# Fitting an Antibody to a Helical Regulator Surface

The surface covered here is mostly helical and mixes aromatic rings with charged side chains. The target is a MerR family transcriptional regulator from Cytophagia, a member of a family of DNA-binding proteins, and the chain shown may be one domain of it. The binder is an antibody Fv with a heavy chain (HC) and a light chain (LC). Nothing here was measured in a laboratory: both the structures and the verdicts come from a structure prediction model's own judgement of the interface.

Target sequence: MKDDSHKLYYNINEAAARYGFDASKLRYWESVFPMLKPEKRGGDRIYTLADLEILDEIVYLVEHKKHKLSAARQIMESDRSQRSKIKRAIQQLEVVKRYLQDVKELLK

Starting binder: VH: EVQLQQSGPELVKPGASVKISCKASGYTFTESDMNWVKQSPEKSLEWIGEMDPKDGETTYNQNFKAKATLTVDQSSSTAYMQLKSLTSEDSAVYYCARLPNRRGGKYGFAMDVWGTGTTVTVSS VL: DIQMTQSPASLSASVGATVTITCRTSENIGRFLAWYQQRQGKSPQLLVYAASNLADGVPSRFSGSGSGTQYSLKINSLQSEDVARYYCQHSFRNPLTFGGGTQLEIK

Co-folded model of the target and the binder:
Amino acid sequence: MKDDSHKLYYNINEAAARYGFDASKLRYWESVFPMLKPEKRGGDRIYTLADLEILDEIVYLVEHKKHKLSAARQIMESDRSQRSKIKRAIQQLEVVKRYLQDVKELLK
Amino acid sequence: EVQLQQSGPELVKPGASVKISCKASGYTFTESDMNWVKQSPEKSLEWIGEMDPKDGETTYNQNFKAKATLTVDQSSSTAYMQLKSLTSEDSAVYYCARLPNRRGGKYGFAMDVWGTGTTVTVSS
Amino acid sequence: DIQMTQSPASLSASVGATVTITCRTSENIGRFLAWYQQRQGKSPQLLVYAASNLADGVPSRFSGSGSGTQYSLKINSLQSEDVARYYCQHSFRNPLTFGGGTQLEIK
């Protein structure tokens, strides 16, 4: 894989080779990590760049940080829930910002 | 701009301890692990350990587990490394370096910003 | 521990030359390899992450390649400012380890 910015899709063997793994390990991780859901078409798994980002996070937690799979799953689920909460908070603040801008215009 | 500013050079006697600071600025301190690296006079690089600034959890290279203690002050965005029982073998330049927590998928494989370096000289 | 064998230890080449530095690993580390440049008296700076991706601001004459257990840093059209010491490093698992370094000089 010489130019990752050019390639958009990976089959399961290409994705596994990116990490030095067998495809069977990735199939097992699909069953352990609910957020890892590559699309299946005609018996092939298609990994997108977003799927590879999820794989990078799993490998970091399991190999680099040495978490057990269940702990790594819980960390990833917690992080994603917190990111969703932050997104909702930002959206609410944008609504308030628009309201305050409208009031400011009325007072001119 | 991301910066890691380290404390100044230390000249110390054998048996003493030293505490090196690494003040982070220009990024969210808890989004990156803080790493410490030793560079010997022969220019070899050794990883000392990694500290998660969110909760202070640390992982040490076994070779440094009795030598180094990594701590953090989250409120000041400052990481610390204490080296104890210094010998001439500990004379080196010490770096802090951040390793992103893979948020957004970029640079999580590398120490993308290094500190200014702290020279420790142990002499009799 | 994952051993990082970097070669050559020193290298001398003319301005405009193409040079290659290699890094062999004792086990498959996939794409968890980085290259750093350290100029005399300065801190290391990231050149390449994930084996082949250039860090922001790095000139395109630098390129990284490789996978598995063998990796390379290539410098095309060598410039005088490329005089530095170069290191590979893996972040695959604890402990993180560095190659022994390559001192690059202009002859």

Numbering runs sequentially along each chain, not by an antibody scheme. HC and LC mark binder residues; the others belong to the target.

In the starting model, the light chain lay over Tyr19, Val59 and Glu63, with LC Phe32 and LC Phe92 supplying aromatic surface. The heavy chain reached Tyr60, His64 and Lys65 through HC Asp33, HC Glu50 and HC Leu99. Each design below was compared with the current lead, the best design up to that point.

## HC Asp33Phe

HC Asp33, in CDR-H1, hydrogen-bonded to Tyr60 and formed a salt bridge with Lys65. This change replaced its negative charge with an aromatic ring.

Flagging HC Asp33Phe: probably indistinguishable from the current lead, which stayed in place. In a shifted pose, the new ring packed on Tyr60 and Lys65, while LC Ser91 and LC Phe92 lost their hydrogen bonds to His64. The new packing may have offset the lost polar contacts.

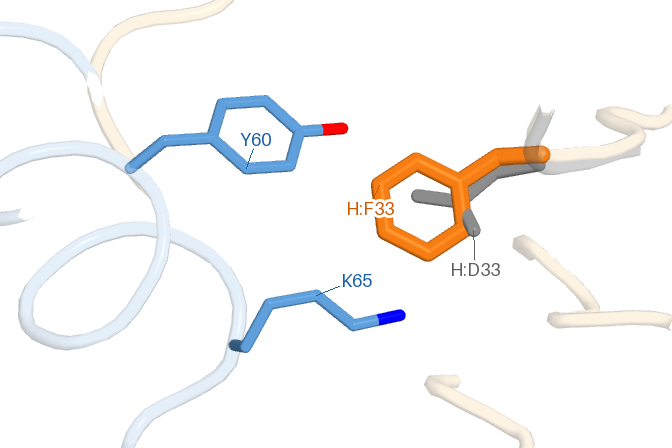
Close-up of HC Asp33Phe, with the old side chain in gray, the new one in orange and target residues Tyr60 and Lys65 in blue. Each close-up shows one of several predicted models, with close polar atoms joined by dashes; the text counts only contacts that most of the models share.

## HC Asp33Glu

The same aspartate, with its Tyr60 and Lys65 contacts, was next exchanged for glutamate, which keeps the charge on a longer side chain.

For the HC Asp33Glu variant, the predicted binding affinity declined by a wide margin, and the lead was kept. The model could not place this binder with confidence, so there were no new contacts to read. Keeping the charge was evidently not enough in the model, but the contacts do not show why.

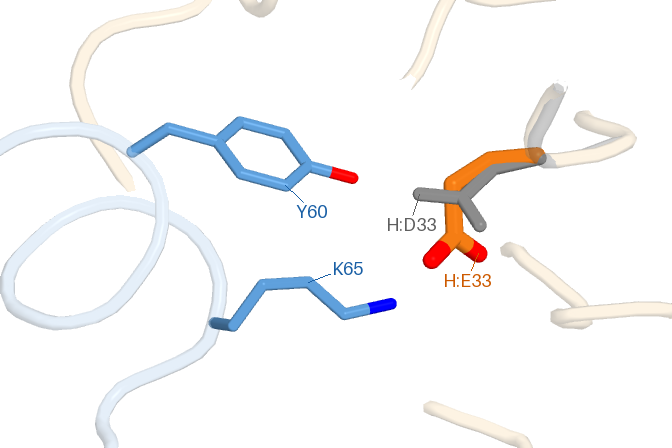
Close-up of HC Asp33Glu, the variant laid onto the earlier design's pose, with target residues Tyr60 and Lys65.

## LC Phe92Tyr/LC Arg93Gln

Both changes fell in CDR-L3. LC Phe92 packed on Val59 and Glu63 and shared a backbone-to-backbone hydrogen bond with His64; LC Arg93 formed a salt bridge with Glu63. The pair added a hydroxyl to the ring and removed the neighboring positive charge.

Predicted affinity following LC Phe92Tyr/LC Arg93Gln, with the current lead as reference, decreased sharply. The lead did not change. No trustworthy placement emerged, and the pair cannot be separated into individual effects.

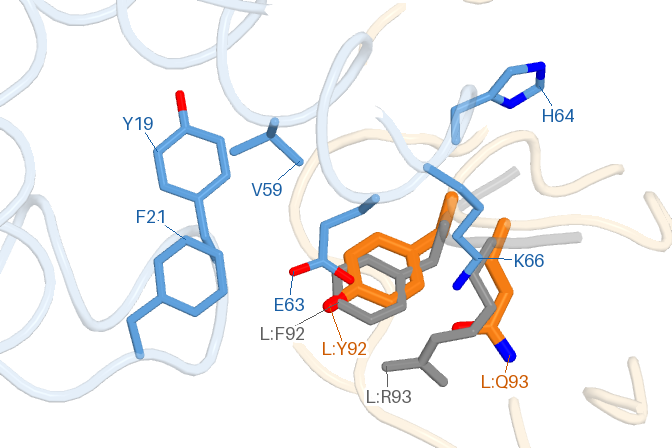
Close-up of LC Phe92Tyr/LC Arg93Gln, with target residues Tyr19, Phe21, Val59, Glu63, His64 and Lys66.

## LC Phe92Trp

Here LC Phe92 changed alone, from phenylalanine to the larger tryptophan, at the same contacts with Val59, Glu63 and His64.

The model said LC Phe92Trp substantially weakens the interface with the target, so the lead remained. The binding pose was again too uncertain to interpret. Since only one residue differed, the added bulk is a reasonable suspect.

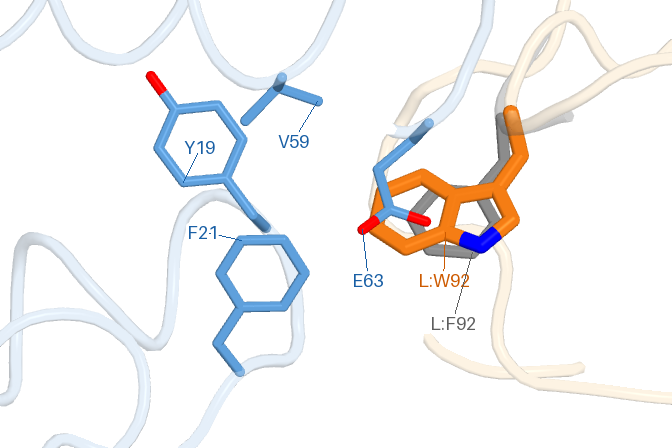
Close-up of LC Phe92Trp, with target residues Tyr19, Phe21, Val59 and Glu63.

## HC Asp33Leu/HC Leu99Pro

HC Asp33 still held its polar contacts with Tyr60 and Lys65, while HC Leu99, in CDR-H3, packed on Tyr60. The changes put a greasy leucine at the first position and a rigid proline at the second.

Predicted affinity for the HC Asp33Leu/HC Leu99Pro variant went down, and by a lot; the lead carried on unchanged. With no reliable pose, the contacts explain nothing further. Proline's restricted backbone may have disturbed the loop, but the leucine could equally be involved.

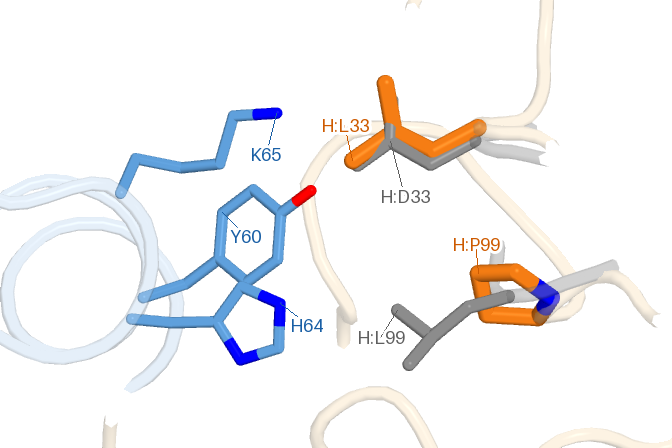
Close-up of HC Asp33Leu/HC Leu99Pro, the variant laid onto the earlier design's pose, with target residues Tyr60, His64 and Lys65.

## HC Glu50His/LC Arg31Gln

HC Glu50, in CDR-H2, hydrogen-bonded to His64 and formed a salt bridge with Lys65. LC Arg31, in CDR-L1, paired with Asp56 but also lay near the like-charged Arg18. Both charged residues gave way to polar ones.

The predicted affinity conferred by HC Glu50His/LC Arg31Gln trailed that of the current lead by a large margin, and the lead was retained. The model settled on no dependable pose. Losing the negative charge facing Lys65 may have contributed, though the two changes were not tested apart.

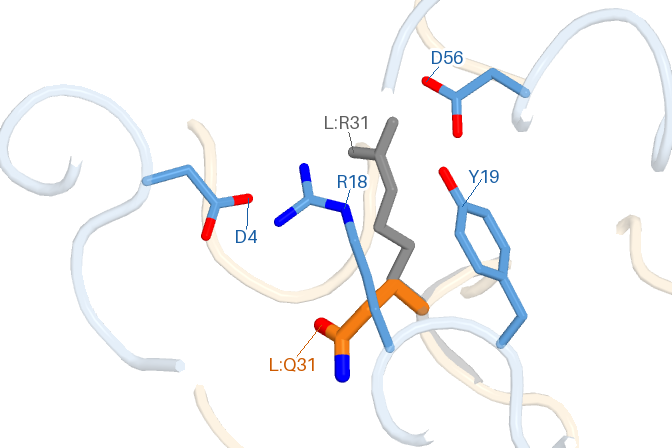
Close-up of LC Arg31Gln, the variant laid onto the earlier design's pose, with target residues Asp4, Arg18, Tyr19 and Asp56.

## LC Arg31Ile/LC Asn94Gln

LC Arg31 again started with its Asp56 salt bridge and its uneasy closeness to Arg18. LC Asn94, in CDR-L3, made only marginal contact with His64. The first became greasy and uncharged; the second became a longer amide.

Flagging LC Arg31Ile/LC Asn94Gln: probably tighter than the current lead, so both changes were carried forward. The pose shifted. LC Ile31 packed on Arg18 and joined it through a backbone-to-backbone hydrogen bond, while the backbone of LC Gln94 hydrogen-bonded to Lys66. Relief from the like charges near Arg18 may have helped, but the credit is shared.

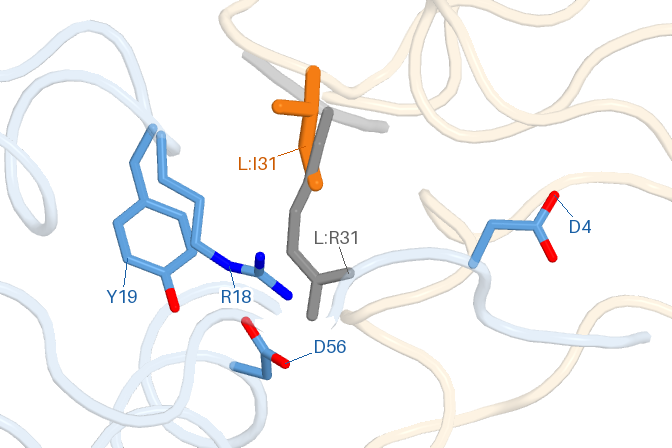
Close-up of LC Arg31Ile, with target residues Asp4, Arg18, Tyr19 and Asp56.

## LC Ser91Thr

LC Ser91, in CDR-L3, hydrogen-bonded to His64 through its backbone. Threonine adds one methyl group and keeps the hydroxyl.

For the LC Ser91Thr variant, the predicted binding affinity improved, and threonine joined the lead. The backbone hydrogen bond to His64 remained. In a shifted pose, HC Leu99 packed on Tyr60 and HC Phe109 on Asp56. The small methyl was evidently tolerated in the model, but the contacts do not say how it produced the gain.

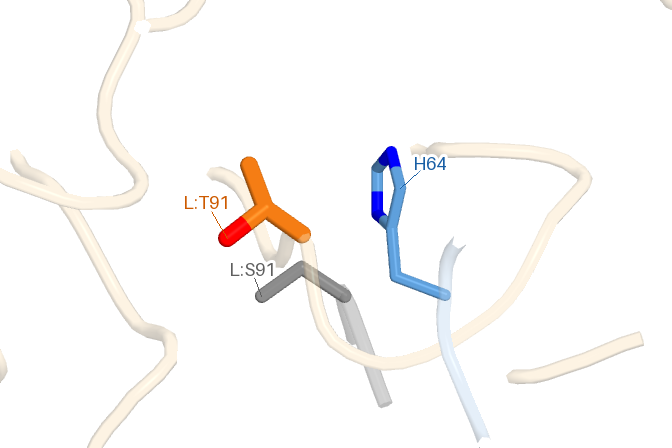
Close-up of LC Ser91Thr, with target residue His64.

## HC Phe109Ile/LC Phe92Asn

In this lead, HC Phe109 of CDR-H3 packed on Asp56 and Tyr60. LC Phe92 packed on Glu63 and kept its backbone pairing with His64. Both aromatic rings were removed, one for isoleucine and the other for polar asparagine.

Predicted affinity following HC Phe109Ile/LC Phe92Asn, with the current lead as reference, decreased heavily, leaving the lead as it was. No pose could be relied on. Loss of aromatic surface is a plausible cause, without showing which ring mattered more.

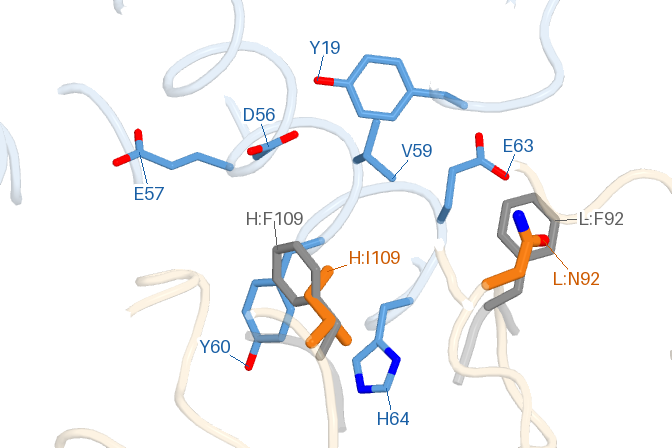
Close-up of HC Phe109Ile/LC Phe92Asn, with target residues Tyr19, Asp56, Glu57, Val59, Tyr60, Glu63 and His64.

## LC Phe92Trp/LC Leu96Tyr

LC Phe92 still contacted Glu63 and His64, and LC Leu96, also in CDR-L3, packed on His64. Both became larger aromatics.

The model said LC Phe92Trp/LC Leu96Tyr greatly weakens the interface with the target; neither change was kept. It offered no firm pose. Tryptophan had fared just as badly alone in an earlier lead, so the added bulk there may suffice, and little can be learned about LC Leu96.

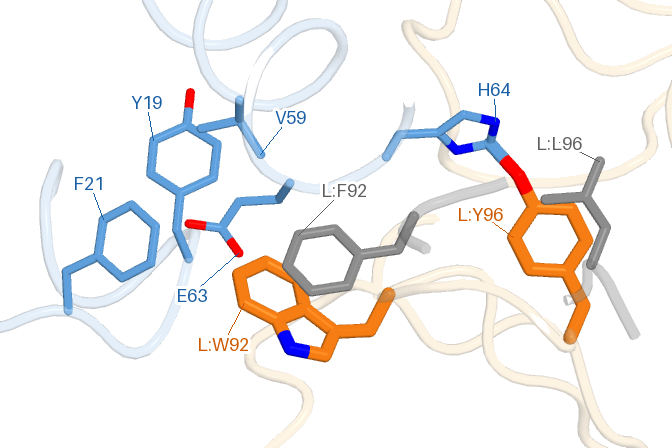
Close-up of LC Phe92Trp/LC Leu96Tyr, with target residues Tyr19, Phe21, Val59, Glu63 and His64.

## HC Arg103Phe/HC Gly108Lys

Both positions lie in CDR-H3. HC Arg103 only grazed Glu57 and Arg83, and HC Gly108 had no steady contact with the target. The changes brought in an aromatic ring and a positive charge.

Predicted affinity for the HC Arg103Phe/HC Gly108Lys variant went up by a large margin, and both changes entered the lead. HC Phe103 packed on Glu57, Tyr60, Leu61, Met76 and Asp79, with a backbone hydrogen bond to Asp79. HC Lys108 formed a salt bridge with Glu57. Greasy packing and opposite charges both fit the gain, but their shares are unknown.

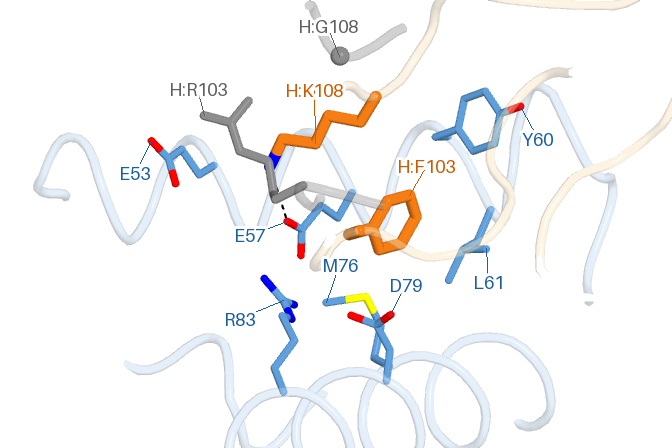
Close-up of HC Arg103Phe/HC Gly108Lys, with target residues Glu53, Glu57, Tyr60, Leu61, Met76, Asp79 and Arg83.

## HC Arg102His/LC Arg93Asn

HC Arg102, in CDR-H3, hydrogen-bonded to Gln82, while LC Arg93 held its salt bridge with Glu63. Both arginines were replaced by shorter side chains.

The predicted affinity conferred by HC Arg102His/LC Arg93Asn equaled that of the current lead, which was left unaltered. Each new residue made only glancing contact, but the side chain of LC Gln94 gained a hydrogen bond to the backbone of His64. That contact may have compensated in part.

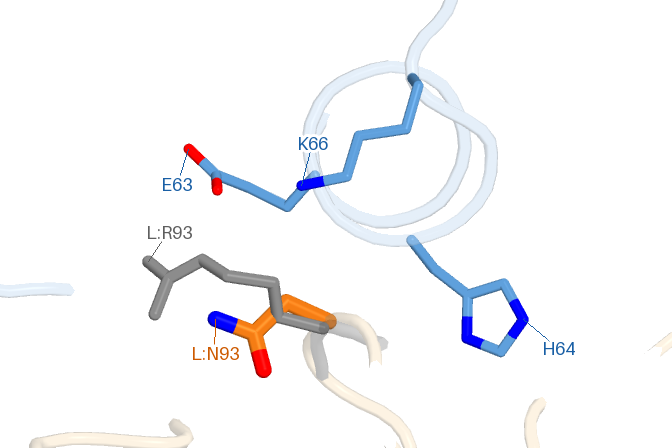
Close-up of LC Arg93Asn, with target residues Glu63, His64 and Lys66.

## HC Asp33Pro/HC Lys108Arg

HC Asp33 now formed a salt bridge with Lys65, and HC Lys108 one with Glu57. The first became proline; the second kept its positive charge as arginine.

Flagging HC Asp33Pro/HC Lys108Arg: probably looser than the current lead, and by a wide margin, so the lead stood. The pose moved. HC Pro33 hardly met Tyr60, HC Arg108 paired with Glu53 and Asp56, and HC Phe103 lost its packing on Tyr60. Proline's rigidity may have contributed, but the pair leaves this open.

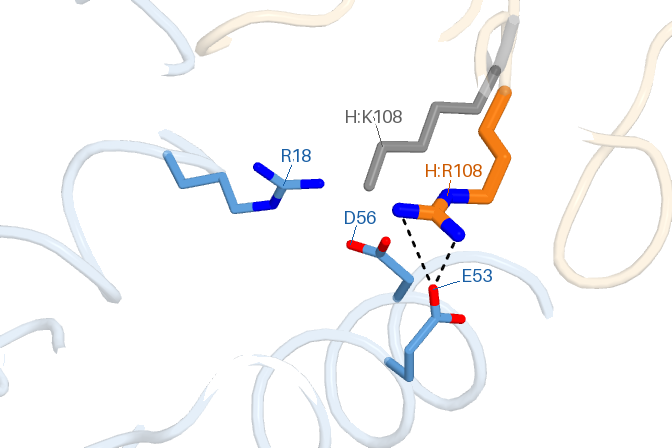
Close-up of HC Lys108Arg, the old binder laid onto the new pose, with target residues Arg18, Glu53 and Asp56.

## LC Phe92Gln

LC Phe92 now packed on Tyr19, Val59 and Glu63, besides its backbone pairing with His64. Glutamine replaced the ring with a polar amide.

For the LC Phe92Gln variant, the predicted binding affinity declined steeply, and phenylalanine was retained. The glutamine side chain hydrogen-bonded to the backbone of Tyr19, but the pose shifted and HC Phe103 lost its packing on Glu57 and Tyr60. One polar contact probably could not replace the ring's greasy surface.

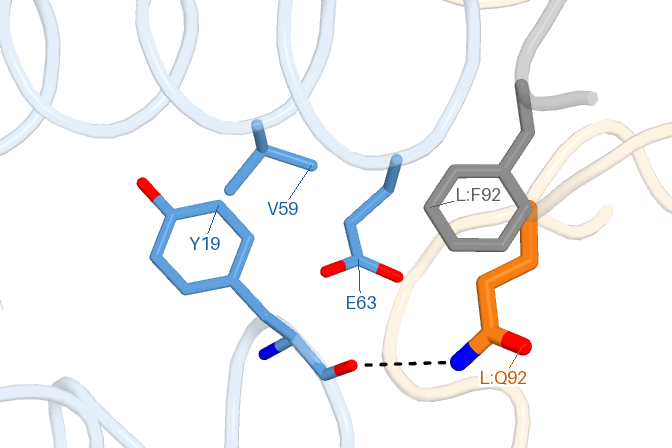
Close-up of LC Phe92Gln, with target residues Tyr19, Val59 and Glu63.

## LC Thr91Tyr

LC Thr91 hydrogen-bonded to His64 through its backbone. Tyrosine put a large aromatic side chain at this position.

Predicted affinity following LC Thr91Tyr, with the current lead as reference, decreased greatly; threonine stayed. The backbone hydrogen bond survived, yet the pose shifted, and HC Leu99 and HC Phe103 lost their packing on Tyr60. The bulk of tyrosine probably forced the rearrangement.

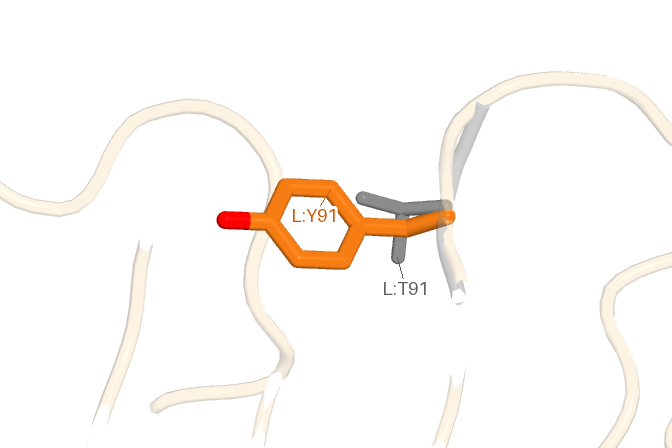
Close-up of LC Thr91Tyr, the old binder laid onto the new pose, with no target residue close enough to be drawn.

## LC Ile31Val/LC Gln94Gly

LC Ile31 packed on Asp56, and LC Gln94 lay at the edge of His64. Both side chains were trimmed, the second down to a hydrogen.

The model said LC Ile31Val/LC Gln94Gly leaves the interface with the target intact, and the lead was not replaced. LC Val31 still packed on Asp56, while LC Gly94 made no steady contact. Valine's similar greasy character may explain the tolerance at position 31.

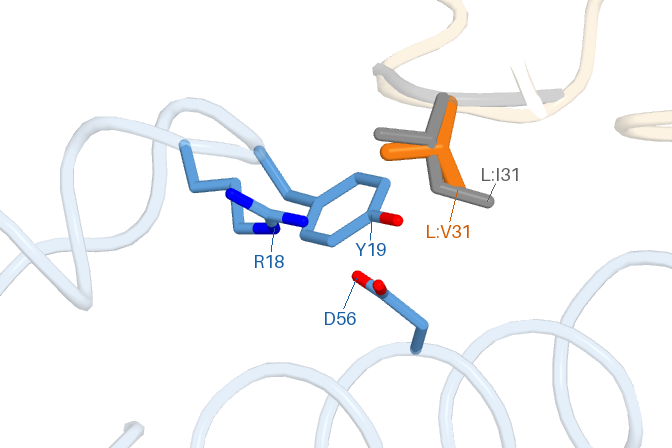
Close-up of LC Ile31Val, with target residues Arg18, Tyr19 and Asp56.

## HC Leu99Phe/LC Thr91Leu

HC Leu99 packed on Tyr60, and LC Thr91 kept its backbone hydrogen bond to His64. Both positions received larger, greasy side chains.

Predicted affinity for the HC Leu99Phe/LC Thr91Leu variant went down strongly, and the lead held. HC Phe99 packed on Tyr60 and His64, but LC Leu91 lost the hydrogen bond. The pose shifted, and HC Phe103 gave up Tyr60, Leu61 and Met76. Extra bulk may have been the trouble, at either position or both.

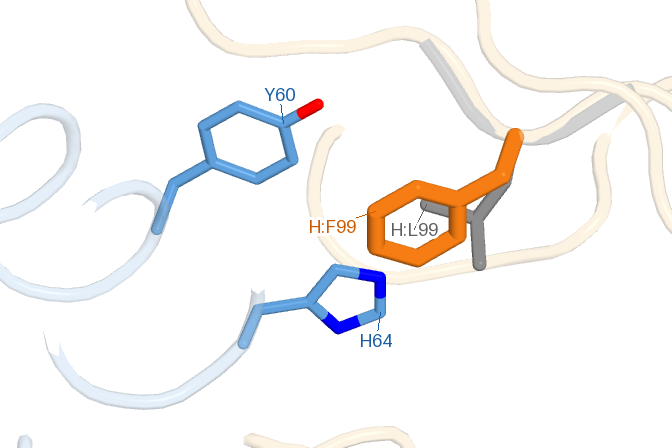
Close-up of HC Leu99Phe, the old binder laid onto the new pose, with target residues Tyr60 and His64.

## HC Phe109Leu/LC Leu96Phe

HC Phe109 packed on Asp56, Glu57 and Tyr60, and LC Leu96 on His64. One position lost a ring and the other gained one.

The predicted affinity conferred by HC Phe109Leu/LC Leu96Phe trailed that of the current lead by a wide margin, so neither change was adopted. The model gave no pose firm enough to read. Both original residues made contacts, and the result cannot be assigned to either change.

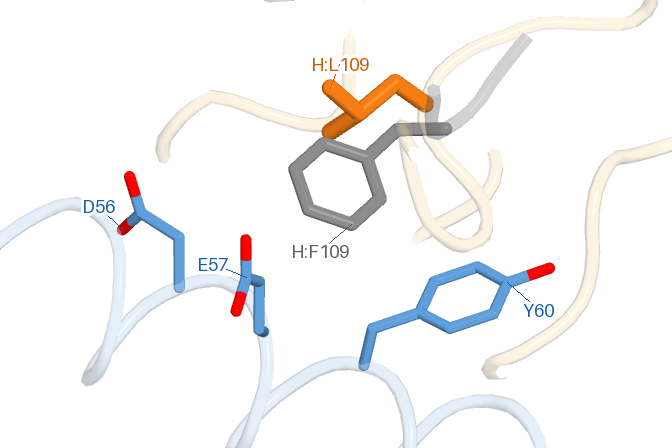
Close-up of HC Phe109Leu, the variant laid onto the earlier design's pose, with target residues Asp56, Glu57 and Tyr60.

## The Final Design

The overall best was the HC Arg103Phe/HC Gly108Lys design, which also carried LC Ile31, LC Thr91 and LC Gln94. Its predicted affinity was far better than that of the starting binder.

Final binder: VH: EVQLQQSGPELVKPGASVKISCKASGYTFTESDMNWVKQSPEKSLEWIGEMDPKDGETTYNQNFKAKATLTVDQSSSTAYMQLKSLTSEDSAVYYCARLPNRFGGKYKFAMDVWGTGTTVTVSS VL: DIQMTQSPASLSASVGATVTITCRTSENIGIFLAWYQQRQGKSPQLLVYAASNLADGVPSRFSGSGSGTQYSLKINSLQSEDVARYYCQHTFRQPLTFGGGTQLEIK

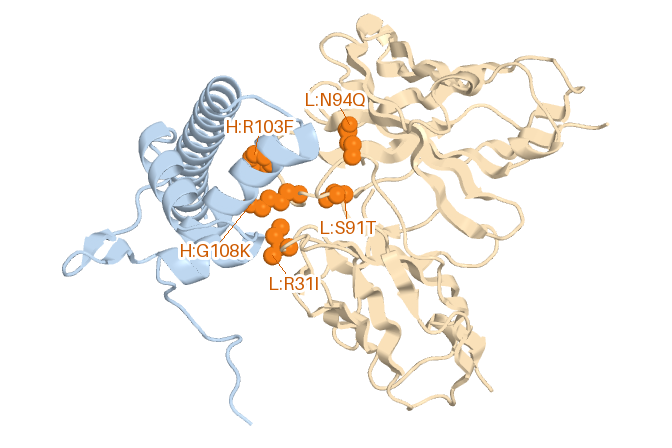
The whole final complex, with the target in pale blue, the binder in pale orange and the side chains that differ from the start as orange spheres.

## What This Target Wants from a Binder

The predictions favor an aromatic core flanked by selected charges. The clearest requirement is phenylalanine at LC 92, against Tyr19, Val59 and Glu63: tryptophan and glutamine each fared much worse alone. LC 91 favors a small side chain. Threonine improved on serine, whereas tyrosine alone was strongly disfavored.

In CDR-H3, phenylalanine at HC 103 covers Tyr60, Leu61 and Met76, while lysine at HC 108 faces Glu57. They arrived together, so they are best treated as a pair. HC Leu99, HC Phe109 and LC Leu96 also line the interface. Their replacements came only in losing pairs, which favors caution without proving that any one is essential.

At LC 31, a modest greasy residue suits the space near Arg18 and Asp56, with isoleucine and valine both acceptable in their pairs. HC Glu50 offers a negative charge near His64 and Lys65, but its single replacement was also paired. HC 33 resists a simple rule: phenylalanine matched aspartate in the starting binder, yet glutamate was much worse.

Some positions look more forgiving. LC 94 accepted glycine alongside LC Ile31Val, and HC Arg102 and LC Arg93 could be replaced together without a predicted loss. The main things to avoid are extra bulk at LC 91 or LC 92, a polar side chain in place of LC Phe92, and the assumption that a retained charge or hydrogen bond guarantees a retained pose.